# Changing a minibinder against flagellin

The target was flagellin from Lachnospiraceae, possibly a single domain of it.

Target sequence: MAYRDENGKITIDDVAAGEDIRKIERAQAILQNALQSLRAAQTEGANSKGQTAQAIYDKSQELINQIQRLDNNLEETTNYIRHVLAVYKAKDEMLKAIMASQNMV

Starting minibinder: EEEEEENEETYQKIAEKLAEAHKDFVESVKEFADDDDDDDDDLKEQFEEIADLMWDLLKEAVGKGDDKVKKFFKKALGL

Predicted complex (target, then binder):
């Protein structure tokens, strides 16, 4: 993705960044399936008023909350990668405009 | 006792959903981390913490379930 070379220059490999985004997005989609299954387990537990079902419900909620936090962190990571790519694309477009204006007669 | 035996069918359905969640989460871990050289160590650690919590929840559900629930969990987890 991004790295700093020996001259302090930041380099973006947009192919590698795109692959990282796709991996993270696939992991997020699979996490949503896990969340669906956890919430389905809570719904089944709600059909029972036993103390054991309530304990499972409460622990499942903690797990759902932590998976939600992970999903948010994954989304933040992809948004950061997209932001860096957008900044580089904007700089590339600005350089092209500068070069075009220099070539105009 | 009475509350723990309230509904075997309910606990079987809970076990099924927890097993599905565990399978999906493990698949998500595999999708996120193709090898150990991933640069996102903080995210990898977060995945591992969630895996531990999920395993603890599965052990609690199996420990509080009857023998049918325990067999189901072991079958679903490939144990």
């Amino acid at each position: 993705m991004a790295y700093r070379d020996e001259n302090g220059k930041i380099t973006i490999d947009d192919v590698a960044a795109g692959e990282d985004i796709r991996k993270i997005e696939r992991a997020q989609a699979i996490l949503q399936n896990a969340l669906q299954s956890l919430r389905a387990a809570q719904t089944e537990g709600a059909n029972s008023k036993g103390q054991t079902a309530q304990a499972i419900y409460d622990k499942s909620q903690e797990l759902i909350n932590q998976i939600q936090r992970l999903d948010n962190n994954l989304e933040e990571t992809t948004n950061y990668i997209r932001h860096v790519l957008a900044v580089y694309k904007a700089k590339d477009e600005m350089l092209k405009a500068i070069m075009a204006s220099q070539n105009m007669v | 006792e009475e509350e723990e035996e309230e509904n075997e069918e309910t606990y079987q359905k809970i076990a099924e959903k927890l097993a599905e969640a565990h399978k999906d989460f493990v698949e998500s871990v595999k999708e996120f981390a193709d090898d150990d050289d991933d640069d996102d160590d903080d995210l990898k650690e977060q995945f591992e913490e969630i895996a531990d919590l999920m395993w603890d929840l599965l052990k609690e559900a199996v420990g509080k379930g009857d023998d049918k629930v325990k067999k189901f969990f072991k079958k679903a987890l490939g144990l």

All the structures and binding effects here came from computation, not from measurement.

## 1. K64R

With the starting design as the reference, the first mutant replaced Lys64, which lay in the binder's second helix against the target's Thr52. Predicted affinity stayed about level. Arginine kept that contact and also reached the target's Ala55, but one long, positive side chain apparently served as well as the other. The reference stood.

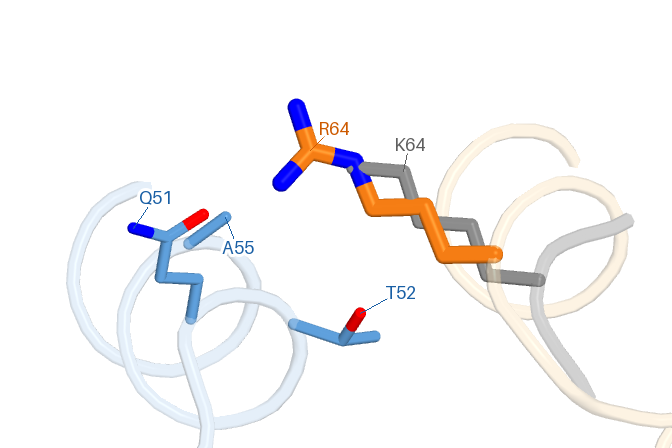
K64R beside target residues Gln51, Thr52 and Ala55, with the old side chain in gray, the new one in orange and the target's residues in blue. Only one of the repeated predictions is pictured each time, with dashes for its possible hydrogen bonds; the text counts only contacts that most of the models share.

## 2. D34Q

Asp34, at the end of the binder's first helix, had no lasting contact with the target. With glutamine there, the mutant was expected to bind about as well as the reference, which stayed in place. Gln34 only brushed the target's Lys23, probably too lightly to matter.

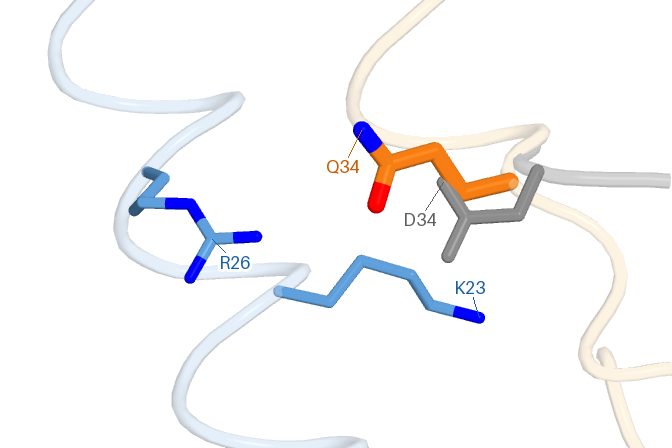
D34Q near the target's Lys23 and Arg26.

## 3. E3R

At the other end of that helix, the binder's Glu3 grazed the target's Gly50. Reversing its charge left predicted affinity essentially unchanged. Arg3 found no steady partner, suggesting that this position lay outside the working interface. The change was not kept.

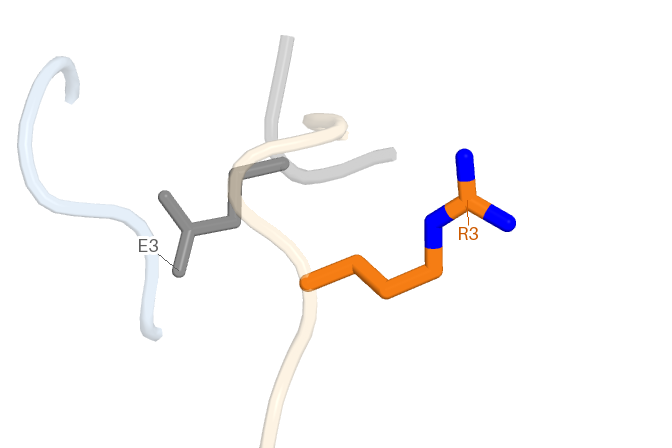
E3R, with the old binder laid onto the new pose and no target residue near enough to draw.

## 4. D24H

Asp24 sat well along the binder's first helix, against the target's Asn33 and Ala34. On changing it to histidine, predicted affinity rose sharply, and this mutant became the reference.

His24 touched the same residues, but its neighbors gained contacts: the binder's Ala21 met the target's Ser37, and Phe25 reached the target's Ile67 and Leu70. A ring may have covered this uncharged patch better than a short carboxylate, which is costly to pull out of water.

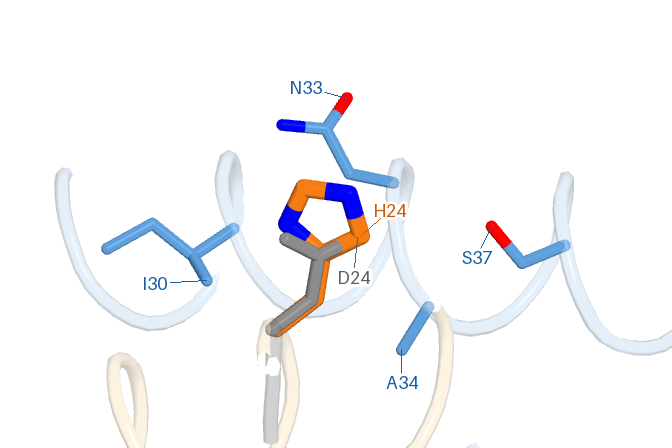
D24H among the target's Ile30, Asn33, Ala34 and Ser37.

## 5. G65M

Gly65, in the loop after the binder's second helix, made no regular contact with the target. The methionine mutant was expected to be a weaker binder and was set aside. Met65 found no partner either, while the binder's Phe47, Leu53 and Leu57 each lost a hydrophobic contact. Glycine permits backbone angles that other residues resist, so replacing it may have strained the turn.

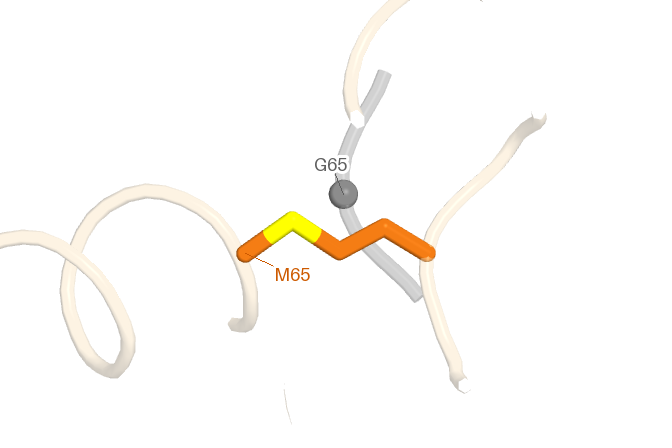
G65M, with no target residue close enough to appear.

## 6. H24N

Next the binder's His24, resting on the target's Asn33 and Ala34, became asparagine. Predicted affinity fell steeply, so histidine stayed. Asn24 kept both partners, but the binder's Phe25 lost the target's Ile67 and Leu70. Since neutral asparagine and charged aspartate both fared much worse than histidine, the benefit probably came from the ring's size and shape more than from removing a charge.

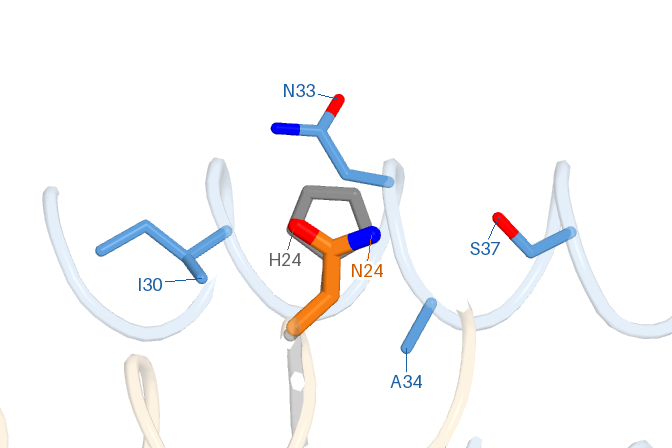
H24N with the target's Ile30, Asn33, Ala34 and Ser37.

## 7. F25L

One position along, the binder's Phe25 spanned the target's Leu31, Ile67 and Leu70. Leucine in its place gave what was expected to be a much weaker binder, and it was dropped. Leu25 held on to Ile67 and met the target's Ala34, but lost Leu31 and Leu70. Although still hydrophobic, it seemed too small to bridge the target's helices as the ring had.

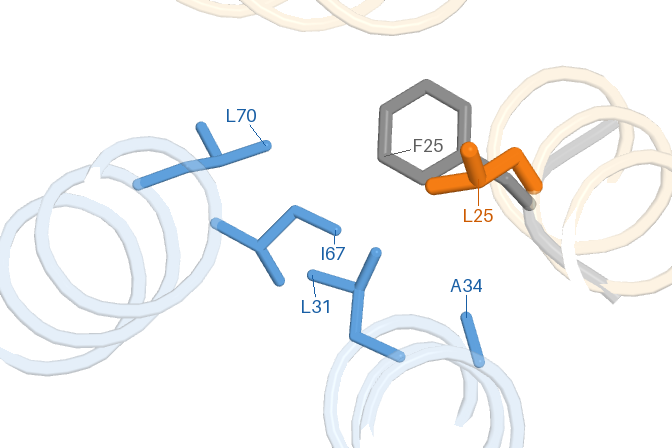
F25L amid the target's Leu31, Ala34, Ile67 and Leu70.

## 8. Y11D and K17Y

Both changes lay in the binder's first helix. Tyr11 rested on the target's Thr52, Ala53 and Ile56 and hydrogen-bonded to the backbone of Ala53, while Lys17 lay over the target's Ala40 and Ala41. Predicted affinity rose, and the reference took on both changes.

Asp11 only skimmed Thr52 and Ala53, whereas Tyr17 covered both of its alanines and extended to the target's Glu44. The binder's Thr10 and Ile14 gained contacts, although Phe25 let go of the target's Ile67 and Leu70. Small alanines leave room for a flat ring, which may have favored Tyr17, but neither change was tested alone.

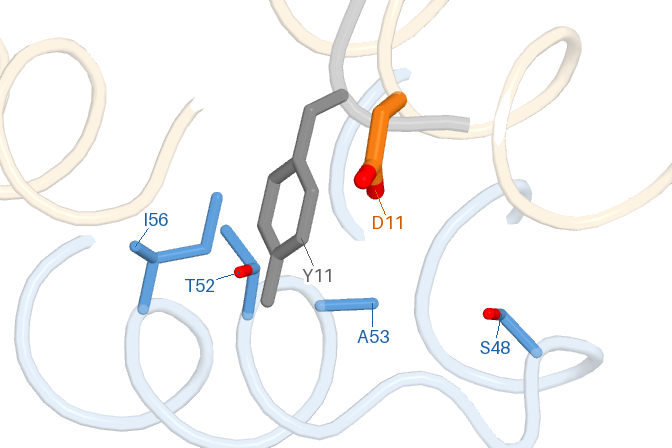
Y11D near the target's Ser48, Thr52, Ala53 and Ile56.

## 9. D56S and K64L

In the binder's second helix, Asp56 was in slight contact with the target's Lys59, and Lys64 now just grazed the target's Thr52 and Ala55. This mutant was expected to be a far weaker binder, and the reference held.

Ser56 stayed near Lys59, and Leu64 settled against Thr52 with a backbone hydrogen bond, but the binder's Leu57 lost the target's Ser60. Removing a negative charge near a lysine may have hurt, though the two changes could not be separated.

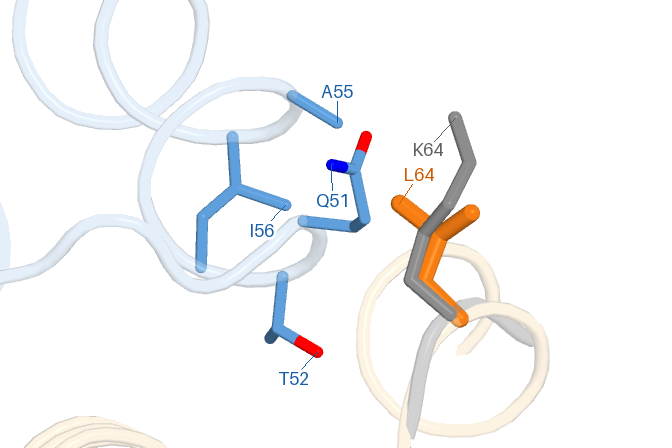
K64L alongside the target's Gln51, Thr52, Ala55 and Ile56.

## 10. I50L and L53R

Midway along the same helix, the binder's Ile50 nestled against the target's Gln66, Ile67 and Leu70, and Leu53 against its Glu62 and Gln66. Predicted affinity dropped heavily, and neither change was kept.

Leu50 had the same partners as before, while Arg53 formed a salt bridge with Glu62 and a hydrogen bond to Gln66. Those contacts did not explain the loss. Perhaps exposed polar bonds, which compete with water, could not make up for a poorer hydrophobic fit.

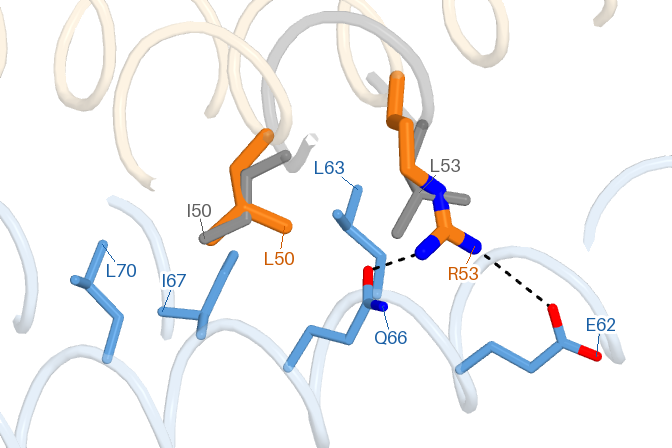
I50L and L53R facing the target's Glu62, Leu63, Gln66, Ile67 and Leu70.

## 11. T10Y and I50F

Aromatic rings replaced the binder's Thr10, which touched the target's Glu44 and Ser48, and Ile50, which met its Gln66, Ile67 and Leu70. The result was expected to be a much weaker binder and went no further. It could not be placed reliably on the target, so its contacts were unknown. Crowding by either ring was one possible cause.

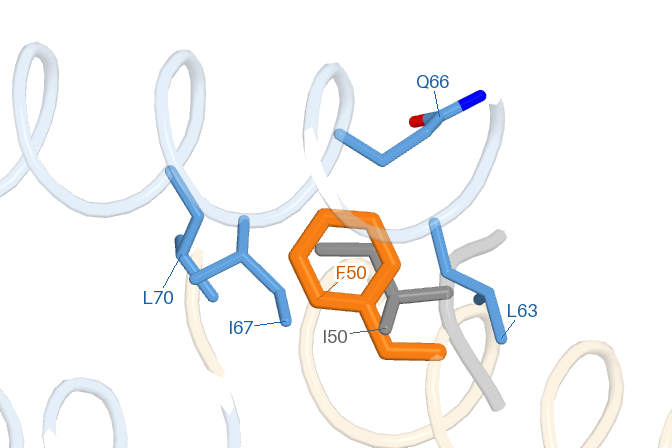
I50F with the target's Leu63, Gln66, Ile67 and Leu70.

## 12. M54V

Met54, in the binder's second helix, leaned on the target's Leu63. With valine there, predicted affinity fell a long way, so methionine remained. Val54 still touched Leu63, and the contacts offered no clear explanation. Valine is shorter and less suited to a helix, so it may have left a gap or weakened the binder's fold.

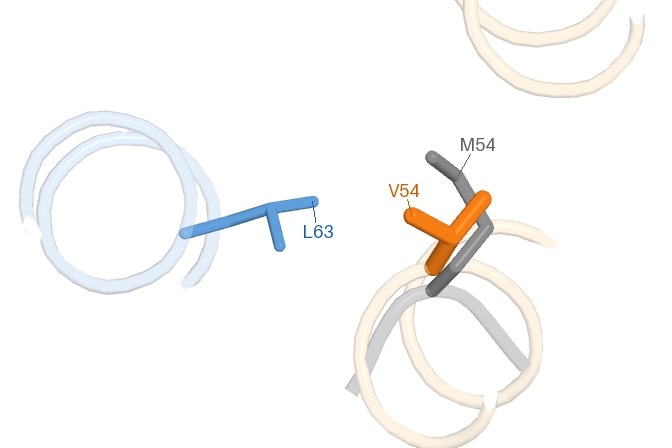
M54V against the target's Leu63.

## 13. M54V, K64A and F72Y

Here the binder's Met54, on the target's Leu63, changed together with Lys64, at the fringe of the target's Thr52 and Ala55, and Phe72, a third-helix residue with no steady target contact. This mutant was expected to be a far weaker binder, leaving the reference as it was.

Val54 kept Leu63, Ala64 brushed the target's Gln51, Thr52 and Ala55, and Tyr72 stayed clear. M54V had caused a large predicted loss alone, so the result said little about the other changes.

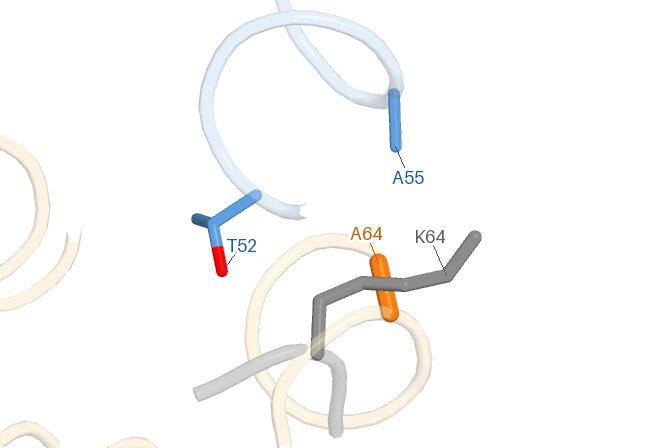
K64A next to the target's Thr52 and Ala55.

## 14. Q46E and E60D

In the binder's second helix, Gln46 lay on the target's Leu70 and hydrogen-bonded to its Asn73, while Glu60 rested against the target's Lys59. Down went predicted affinity, by a wide margin, and the pair was discarded.

Glu46 preserved both contacts and Asp60 formed a salt bridge to Lys59, so the cause was not obvious. Placing a charge against Leu70 may have been costly, as may putting aspartate, a poor helix former, at position 60.

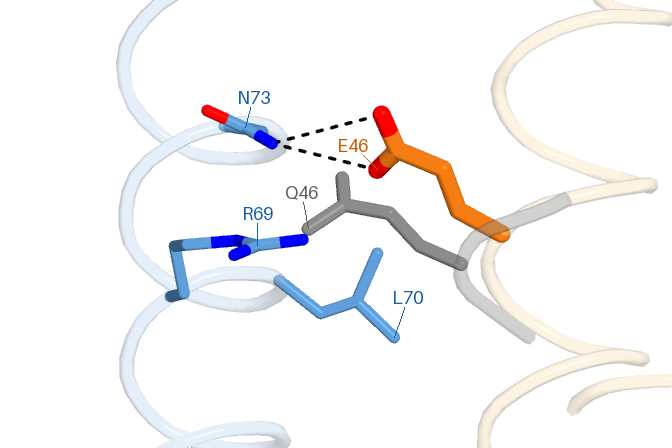
Q46E beside the target's Arg69, Leu70 and Asn73.

## 15. N7Q and S28N

Both residues grew slightly, in the binder's first helix. Asn7 had skirted the target's loop from Ser48 to Gly50. Ser28 had fitted against the target's Ile30 and Leu31, hydrogen-bonding to the backbone of Ala27. The mutant was expected to be a much weaker binder and was not retained. No trustworthy arrangement of the complex emerged, so crowding at the snug position 28 was only a guess.

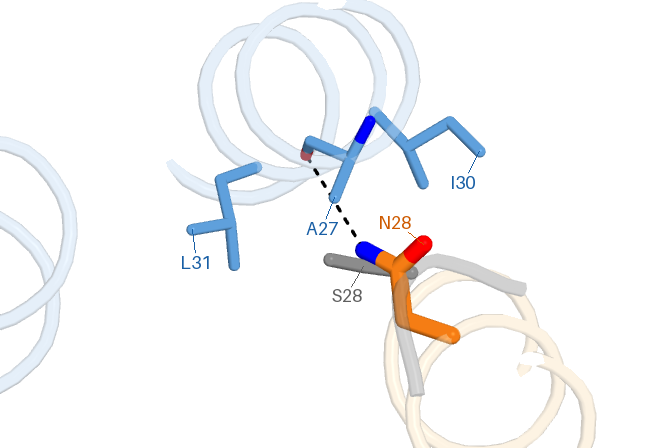
S28N near the target's Ala27, Ile30 and Leu31.

## 16. S28L

This time the binder's Ser28 changed alone, from the same seat against the target's Ala27, Ile30 and Leu31. Predicted affinity fell, and serine stayed. Leu28 touched Ala27 and Leu31 but could not make the hydrogen bond, and the binder's Phe25 and Phe32 lost the target's Leu31 and Leu74, respectively. The site seemed to prefer a small hydroxyl that let the helices sit close.

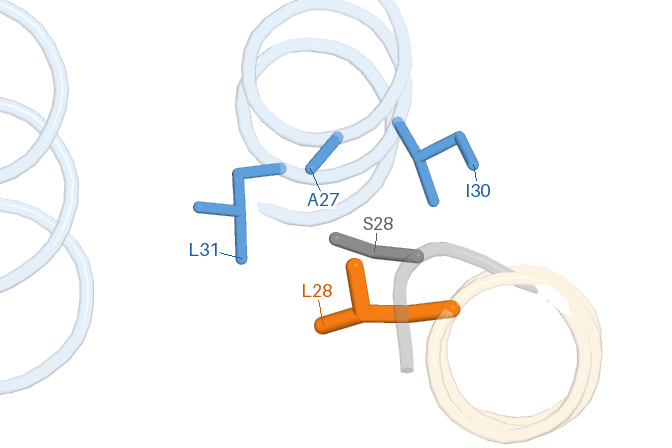
S28L with the target's Ala27, Ile30 and Leu31.

## 17. N7R, L18M and E20Y

These first-helix residues of the binder all touched the target lightly: Asn7 at the loop from Ser48 to Gly50, Leu18 at Leu38, Ala41 and Ile56, and Glu20 at Ser37. Changing them together brought a large fall in predicted affinity, so the reference remained.

Arg7 pressed on Gly50, Met18 lay on Leu38, and Tyr20 still only grazed Ser37. The binder's Glu27 lost the target's Ile30, but nothing singled out one change as the cause.

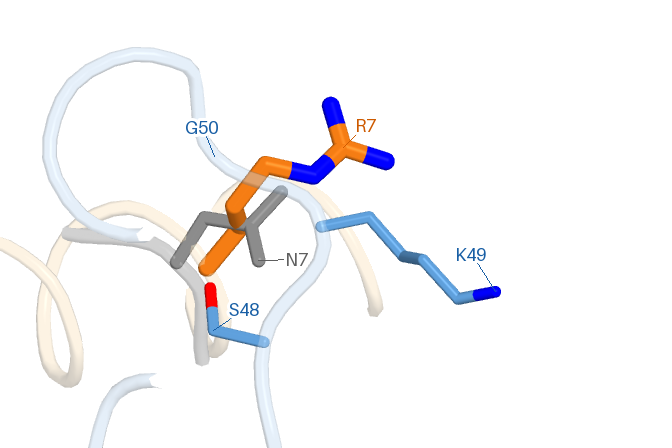
N7R at the target's Ser48, Lys49 and Gly50.

## 18. Q12M, E20K and K64A

The binder's Gln12 had no steady partner, Glu20 skimmed the target's Ser37, and Lys64 brushed its Thr52 and Ala55. This mutant was expected to be a stronger binder, and it became the reference with all three changes.

Met12 stayed off the target, and Lys20 and Ala64 touched it only lightly. Elsewhere, the binder's Ile14 gained the target's Ala41, Leu53 gained Leu63, and Glu60 formed a salt bridge with Lys59. The benefit may have been indirect, perhaps through steadier helices or a better charge balance, and no single change could claim it.

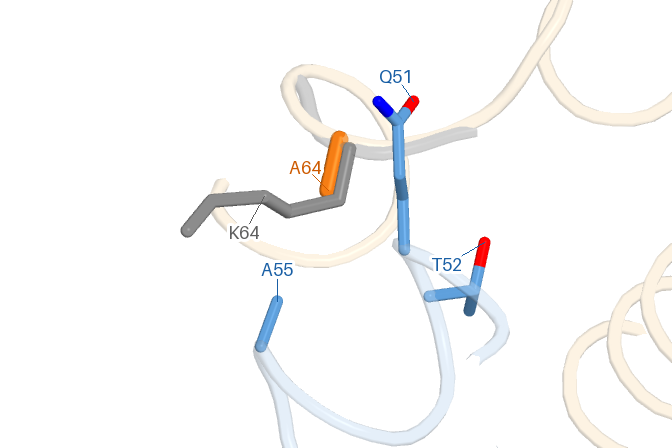
K64A close to the target's Gln51, Thr52 and Ala55.

## What this target wants from a binder

The best design was mutant 18, carrying Y11D, Q12M, K17Y, E20K, D24H and K64A. It had a confidently modelled interface and was expected to be a far stronger binder than the starting design.

Final sequence: EEEEEENEETDMKIAEYLAKAHKHFVESVKEFADDDDDDDDDLKEQFEEIADLMWDLLKEAVGAGDDKVKKFFKKALGL

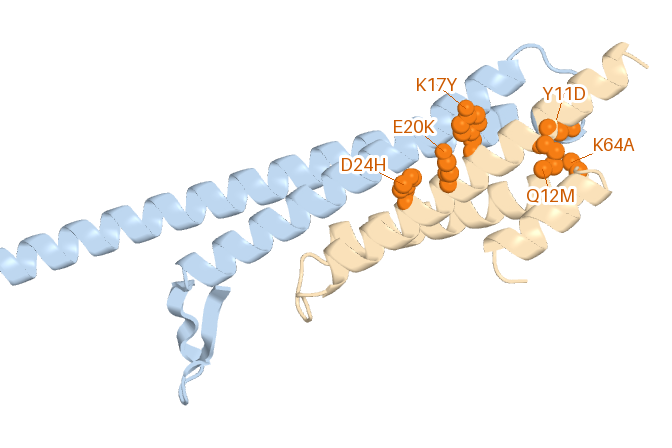
The whole final complex, with the target pale blue, the binder pale orange and the side chains that differ from the start as orange spheres.

The predictions favored two binder helices laid along the target's largely hydrophobic face. In the first, the clearest preferences were histidine at 24 over the target's Asn33 and Ala34, phenylalanine at 25 on its Leu31, and a small serine at 28 bonded to the backbone of its Ala27. Tyr17 and Asp11 were favored as a pair, and in the final model Asp11 hydrogen-bonded to the target's backbone from Gln51 to Ala53.

In the second helix, the predictions favored methionine at 54 against the target's Leu63. They also supported keeping the binder's hydrophobic Ile50 and Leu53 and neutral Gln46, though these were changed only in combinations. The binder's Ile14, Phe32, Leu43, Phe47 and Leu57 supplied further hydrophobic contact, and Glu31 a salt bridge to the target's Arg26, but none was tested.

The predictions argued against smaller side chains at binder positions 24, 25 and 54, bulk at 28, and replacing the loop's Gly65. Polar swaps at the edges did little on their own, and new salt bridges did not ensure higher predicted affinity. What the models seemed to reward most was a close fit of shape along both helices.